Mutations in a minibinder against putative pterin-4-alpha-carbinolamine dehydratase

The covered surface of this putative pterin-4-alpha-carbinolamine dehydratase ran from an acidic stretch near the N-terminus, along a beta strand and the loop after it, to the C-terminal end. The binder was a helical protein of 94 residues that faced it mainly with helix 3. Computation, rather than experiment, supplied every structure and binding outcome described here.

Target sequence: MKKLSESEIEKRLEELDGWDYVDGAIETSFEFKNFKDAFSVMTRIAFECESQNHHPDWSNVYNSLNIRLSTHDAEGVTERDFKLAQSIEEIIVSQ

Starting binder: SDEEMVREAERELEALMQRIEEEYERARRAGSPGIAKDLEDLYARAEKTAEMIRELAKNPGDKRAQRAVRKSLVMLAINLMSIIRELEAELAAQ

The two are predicted to dock like this:
């Protein structure tokens, strides 16, 4: 998978609300009402990650979920990262 | 246009804040202090979104700020709906 240039990344971020390019990855955070809501969303995201065979570097503390996406083999951000990010956003808005 | 986006964000936030206030009163009347507290906390988050929109209005073409505002509004709506569903479930159990 081809590593995207910074300008390509910034252009793609124009269509992806609330994500930033930081230290070689695209990242975002979500704050839910409570842990139950955060965990439920994480579970739905996990199934999508398995479907795409692409997995985030993520962390959860109570109602907060932080997500970083990059492609290790490309040593940067690729189209796979944006595909998964878009799927994550679709899961979030379907709640 | 960028200015229209800001006006739409303002209208959407106003509607959300009004709905939060309505649900707060419902929770208070129902004797649901935990849900009422959740709505107070959500209102405080809405006030922070209002500040984000005011800053965006100073430079409506700031695409990063536009995206941050839209995300904040989506999360307010999602969290509000979660609280409303909890309140409805509590009322149905009474």
């Amino acid at each position: 998978m081809k590593k995207l240039s910074e300008s390509e990344i910034e252009k793609r971020l124009e269509e992806l609300d609330g994500w930033d390019y930081v230290d070689g990855a695209i990242e975002t955070s979500f704050e839910f009402k409570n842990f139950k809501d955060a965990f439920s969303v994480m579970t739905r995201i996990a199934f999508e990650c398995e479907s795409q065979n692409h997995h985030p570097d993520w962390s959860n503390v109570y109602n907060s979920l932080n997500i970083r996406l990059s492609t290790h083999d490309a040593e940067g951000v690729t189209e796979r990262d944006f595909k998964l990010a878009q799927s994550i956003e679709e899961i979030i808005v379907s709640q | 246009s960028d200015e229209e986006m800001v006006r739409e964000a303002e209208r959407e936030l106003e509607a959300l804040m009004q709905r939060i206030e309505e649900e707060y009163e419902r929770a208070r009347r129902a004797g649901s202090p935990g849900i009422a507290k959740d709505l107070e906390d959500l209102y405080a988050r809405a006030e922070k979104t209002a500040e984000m929109i005011r800053e965006l209005a100073k430079n409506p073409g700031d695409k990063r700020a536009q995206r941050a505002v839209r995300k904040s509004l989506v999360m307010l709506a999602i969290n509000l709906m979660s609280i409303i569903r909890e309140l409805e479930a509590e009322l149905a159990a009474q």

Each mutant was built on, and compared with, the best design so far, called the incumbent. Mutated residues always belong to the binder.

1. Ser82 to Asp changed a helix 3 residue that lay against target Lys33 and hydrogen-bonded to target Asp37. With Asp present, the binder's predicted hold loosened greatly. No reliable bound arrangement emerged, possibly because a larger, negatively charged side chain was poorly tolerated beside Asp37.

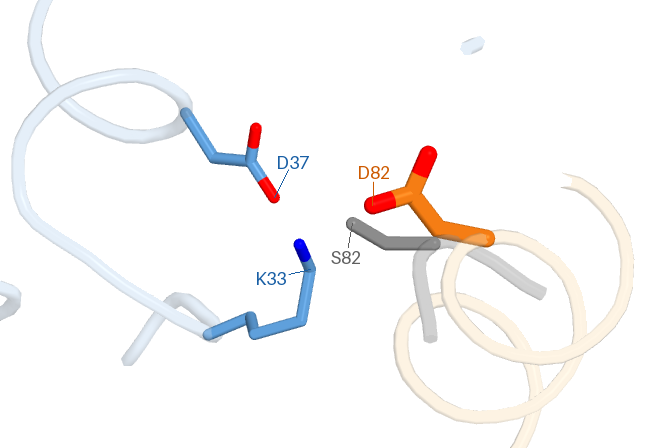
Ser82 to Asp beside target Lys33 and Asp37, with the old side chain gray, the new one orange and target residues blue. Each close-up shows one of several predicted models, with close polar atoms joined by dashes; the text counts only contacts that most of the models share.

2. Arg70 to Val and Glu86 to Gln replaced helix 3 residues that formed salt bridges with target Asp17 and Lys33, respectively. The sequence containing both was predicted to bind far more loosely. It could not be placed confidently on the target. Losing two charge pairs was the likely cause, though their shares could not be separated.

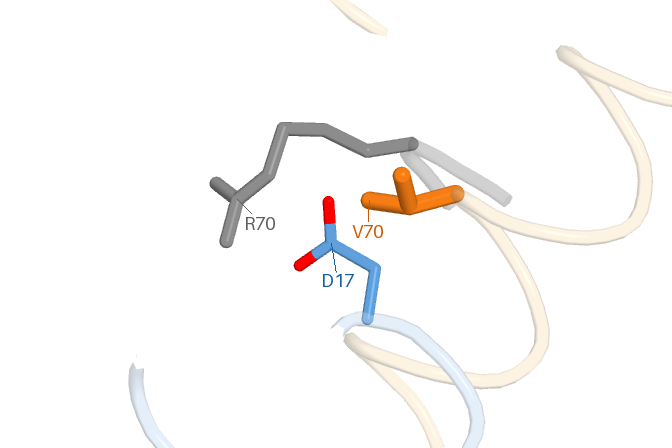
Arg70 to Val, shown with target Asp17.

3. Arg67 to Val came with Arg70 to Met. On helix 3, Arg67 had hydrogen-bonded to the backbone of target Leu13 and rested against Leu13, Glu14 and Asp17, while Arg70 paired with that same Asp17. In terms of predicted binding, this was a long step backward. The complex was left uncertain, plausibly because two nonpolar side chains offered little to an acidic patch.

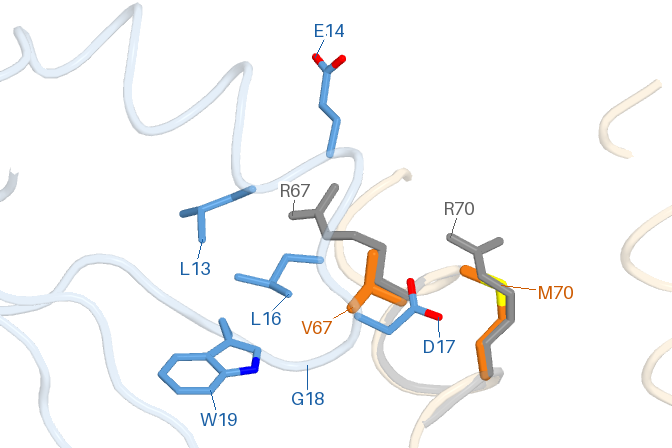
Arg67 to Val and Arg70 to Met, laid onto the incumbent's pose near target Leu13, Glu14 and Asp17.

4. Arg64 to Phe altered the helix 3 residue that made a salt bridge with target Asp20. Introduced into the binder, it compromised the computed affinity. The ring lay against Asp20, and binder Arg85 gained a hydrogen bond to the backbone of target Gln95, but apparently neither made up for the charge pair.

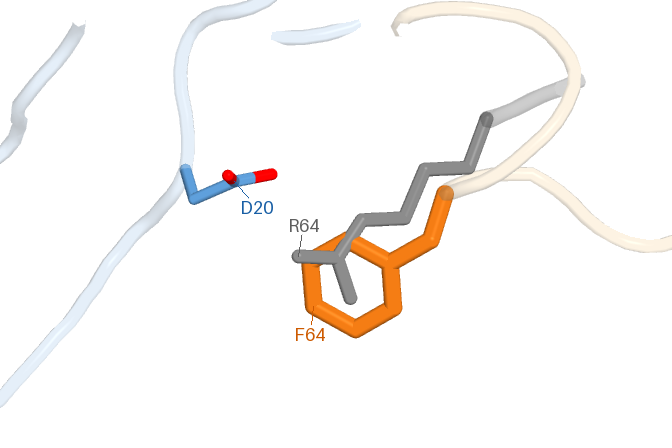
Arg64 to Phe, shown with target Asp20.

5. Asn79 to Gly changed a helix 3 residue that hydrogen-bonded to the backbone of target Glu31 and Lys33 and touched Phe32. The prediction classed this mutant as strongly affinity-reducing. No dependable pose was found. Glycine has no side-chain amide to pair with an exposed backbone and also tends to destabilize helices, so either effect may have mattered.

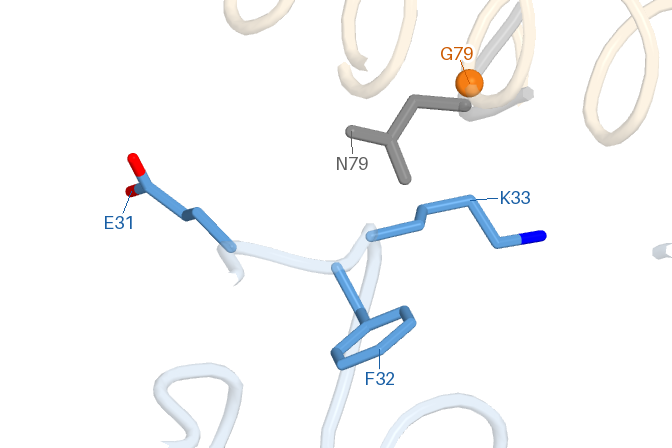
Asn79 to Gly beside target Glu31, Phe32 and Lys33.

6. Arg67 to Trp replaced the arginine that contacted target Leu13, Glu14 and Asp17. Modelled in complex with the target, this mutant seemed a weaker binder. Trp still leaned on Glu14 and Asp17 but lost Leu13, including the backbone hydrogen bond, suggesting that bulk was no substitute for a flexible, positively charged donor.

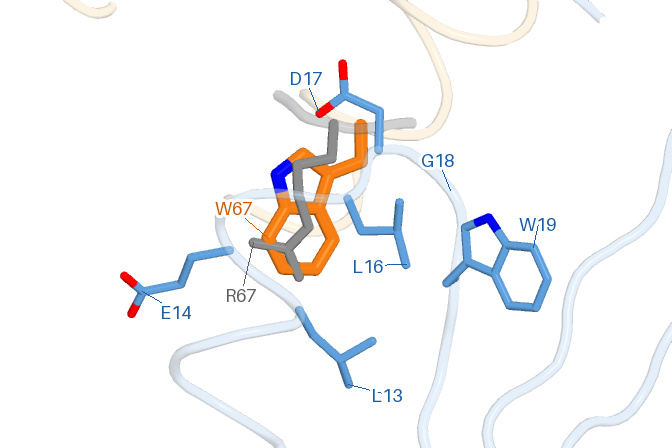
Arg67 to Trp near target Leu13, Glu14 and Asp17.

7. Glu86 to Ile exchanged the salt-bridge partner of target Lys33. With Ile in place, the modelled grip loosened sharply. The new side chain only grazed the lysine, which pointed to a need for negative charge at this position.

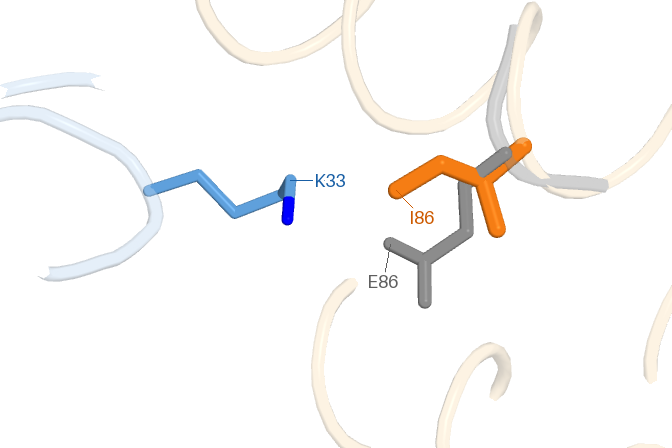
Glu86 to Ile, shown with target Lys33.

8. Arg67 to Lys and Ile83 to Gln changed the residue bonded to the backbone of target Leu13 and a helix 3 residue resting on target Lys33. The sequence containing them was predicted to bind more loosely. Lys67 hydrogen-bonded to the backbone of target Leu13, Glu14 and Leu16 but no longer packed against Leu13, while Gln83 still touched Lys33. These contacts did not clearly explain the loss, and neither mutation could be blamed alone.

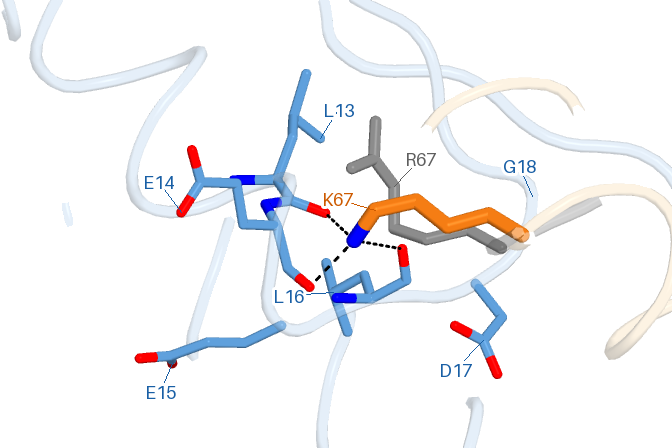
Arg67 to Lys near target Leu13, Glu14, Leu16 and Asp17.

9. Arg67 to Tyr put a phenol ring where arginine had met target Leu13, Glu14 and Asp17. For predicted binding, it was a large step back from the incumbent. No trustworthy complex resulted. As with Trp, a neutral ring probably suited this acidic site poorly, though why Tyr fared worse was unclear.

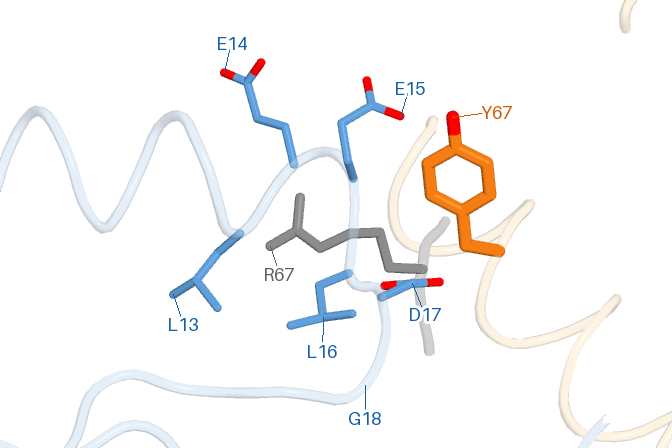
Arg67 to Tyr near target Leu13, Glu14 and Asp17.

10. Met75 to Val changed the residue in the middle of helix 3 that nestled against target Phe30 and Phe32. Once it was introduced, the expected affinity was badly compromised. Val merely brushed target Phe30 and Glu31. Binder Arg67 traded its packing against target Glu14 and Asp17 for bonds to Asp20 and the Trp19 backbone, and binder Lys71 also lost touch with Asp17. Valine was probably too short to cover the aromatic pair.

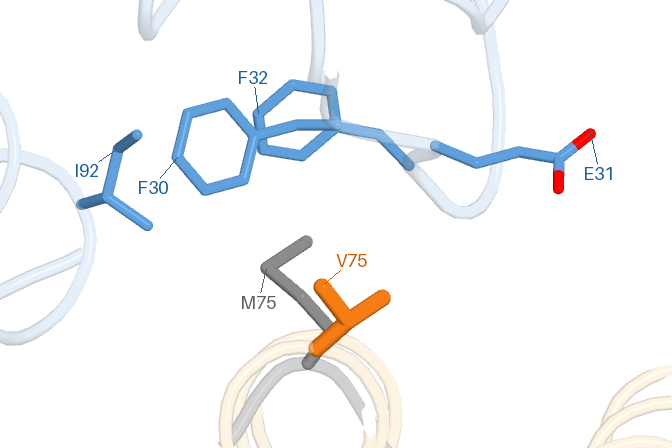
Met75 to Val among target Phe30, Glu31, Phe32 and Ile92.

11. Arg19 to Gly affected a helix 1 residue with no lasting contact with the target. The computed classification was affinity-neutral. Gly made no stable contact either, so the position presumably lay too far from the interface to matter. The starting design remained the incumbent.

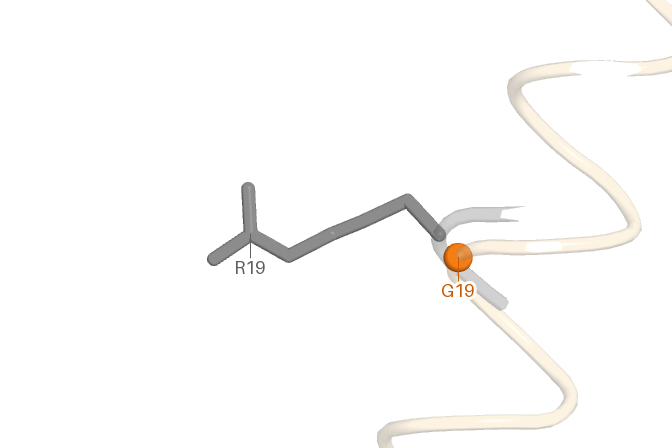
Arg19 to Gly, with no target residue close enough to be drawn.

12. Ile78 to Val shortened a helix 3 side chain that sat against target Ile92. In the modelled complex, this mutant seemed a stronger binder, and it became the incumbent. Val now touched target Gln95. The smaller hydrophobic group may have fitted more easily against the target's C-terminal end, although the contacts alone did not establish that.

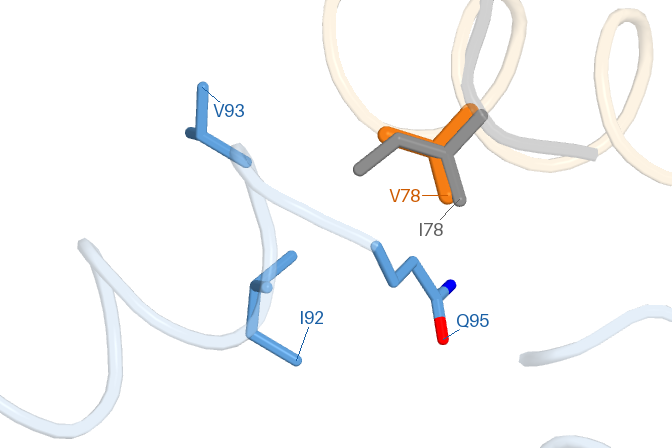
Ile78 to Val beside target Ile92, Val93 and Gln95.

13. Arg45 to Ala and Glu86 to Asp were made together. Arg45, on helix 2, had touched target Glu31 and hydrogen-bonded to its backbone, while Glu86 paired with target Lys33. Provided both mutations were present, the predicted hold tightened, and they were carried forward with Val78. Ala45 had no persistent contact, and Asp86 kept the salt bridge. A shorter acid may have paired more favorably, or removing arginine may have eased crowding, but neither was tested alone.

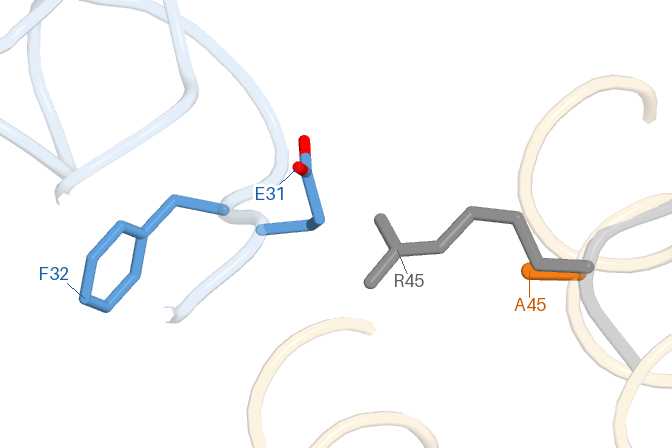
Arg45 to Ala near target Glu31 and Phe32.

14. Met81 to Arg changed a helix 3 residue that had no regular partner on the target. The sequence containing it was predicted to bind more tightly and became the new incumbent. Arg81 hydrogen-bonded to the backbone of target Val93 and Gln95. The gain likely came from a long, positive donor reaching the exposed carbonyl oxygens where the target's last helix ended.

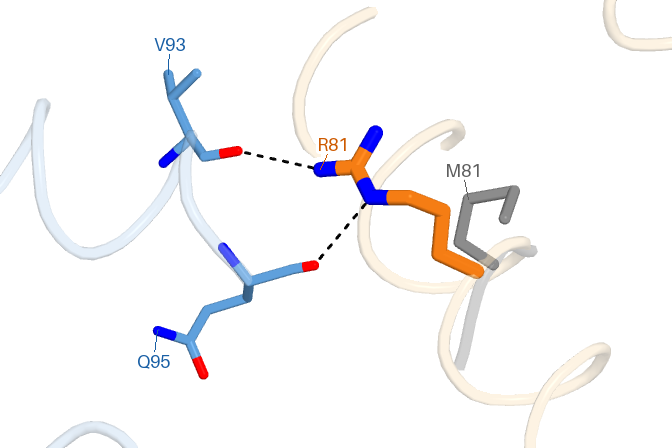
Met81 to Arg beside target Val93 and Gln95.

15. Ile83 to Thr placed a smaller, more polar residue where isoleucine had rested on target Lys33. In terms of predicted binding, it was neither a gain nor a loss, and it was not kept. Thr still touched Lys33, while binder Asn79 gained packing against that lysine and binder Ser82 lost it. The full bulk of isoleucine appeared unnecessary.

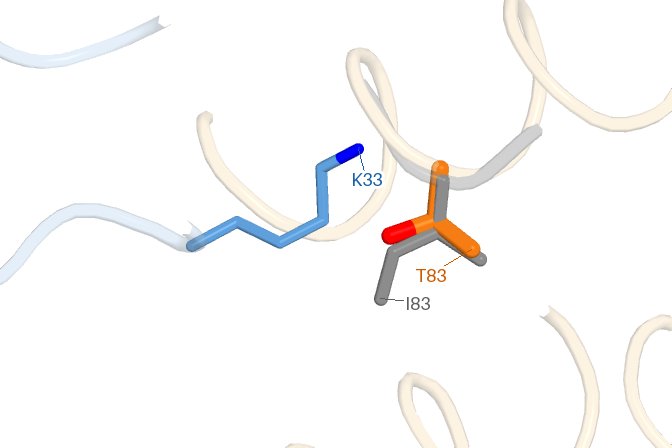
Ile83 to Thr, shown with target Lys33.

16. Arg70 to Asp and Asn79 to Trp replaced the partner of target Asp17 and the amide bonded to the backbone of target Glu31 and Lys33. Introduced together, they severely compromised the computed affinity. Asp70 sat near the like charge of Asp17, and Trp79 lay on Lys33 without the backbone bonds. Binder Arg67 lost target Leu13, and binder Asp38, on helix 2, lost a contact it had by then made with Lys33. Repulsion and missing hydrogen bonds could both have contributed.

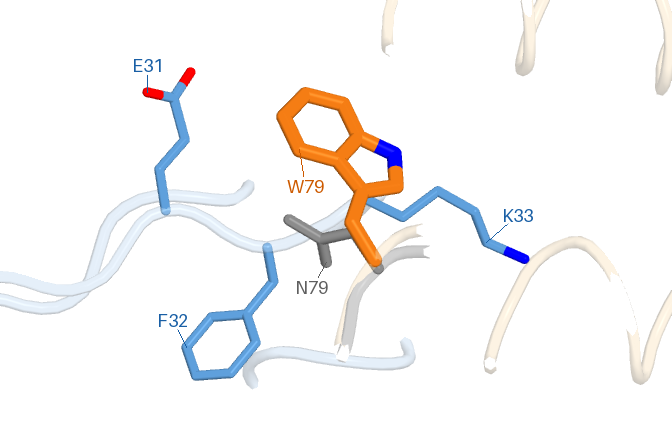
Asn79 to Trp beside target Glu31, Phe32 and Lys33.

17. Ser82 to Asn changed a residue that, in the incumbent, hydrogen-bonded to both target Lys33 and Asp37. The prediction classed it as strongly affinity-reducing. Asn kept the Asp37 bond and touched Lys33 without bonding to it. Binder Asp38 lost its Lys33 contact, while binder Arg81 gained packing against target Gln95. Taken with the Asp mutant, this suggested a snug site suited to a small hydroxyl, where charge was not the only consideration.

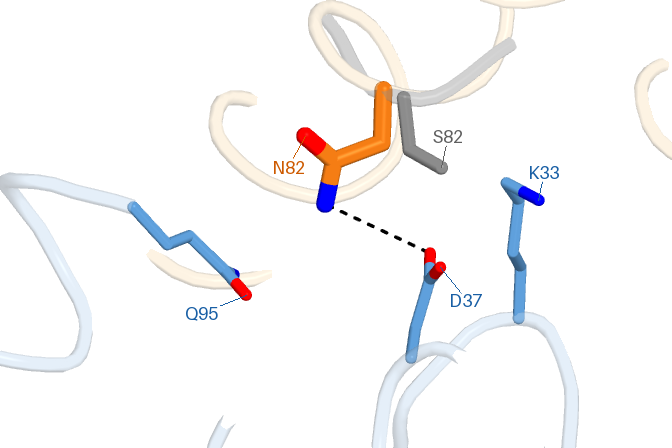
Ser82 to Asn among target Lys33, Asp37 and Gln95.

The best design overall was mutant 14, which carried Arg45 to Ala, Ile78 to Val, Met81 to Arg and Glu86 to Asp. It was predicted to bind far better than the start, with a confidently modelled interface.

Final binder: SDEEMVREAERELEALMQRIEEEYERARRAGSPGIAKDLEDLYAAAEKTAEMIRELAKNPGDKRAQRAVRKSLVMLAVNLRSIIRDLEAELAAQ

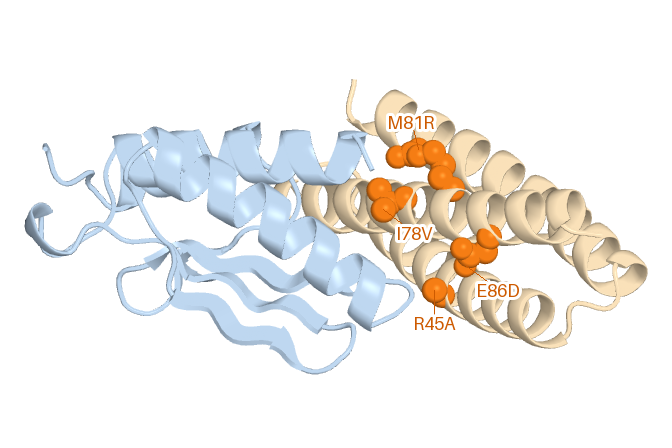
The whole final complex, with the target pale blue, the binder pale orange and side chains that differ from the start as orange spheres.

For this target, the predictions favored a helix that presented positive charge to the acidic patch: binder Arg64 to target Asp20, Arg67 to the target's Leu13 backbone and, on evidence from double mutants only, Arg70 to target Asp17. Binder Lys71, never varied, hydrogen-bonded to target Thr28 and the Ser29 backbone. In the middle, they favored a long hydrophobic side chain at 75 over target Phe30 and Phe32, a compact one at 78, which touched target Ile92 in the final model, and an amide at 79 to bond with the target's backbone.

Further along, the preferred residues were Arg at 81 for the target's C-terminal backbone, Ser at 82 between target Lys33 and Asp37, and an acid at 86 for that lysine. Position 83 tolerated Thr, and Arg45 was dispensable, at least alongside Asp86. The predictions argued against aromatic rings at 64 or 67, shortening 75 to Val, giving up the amide at 79, enlarging 82, or removing the charge at 86.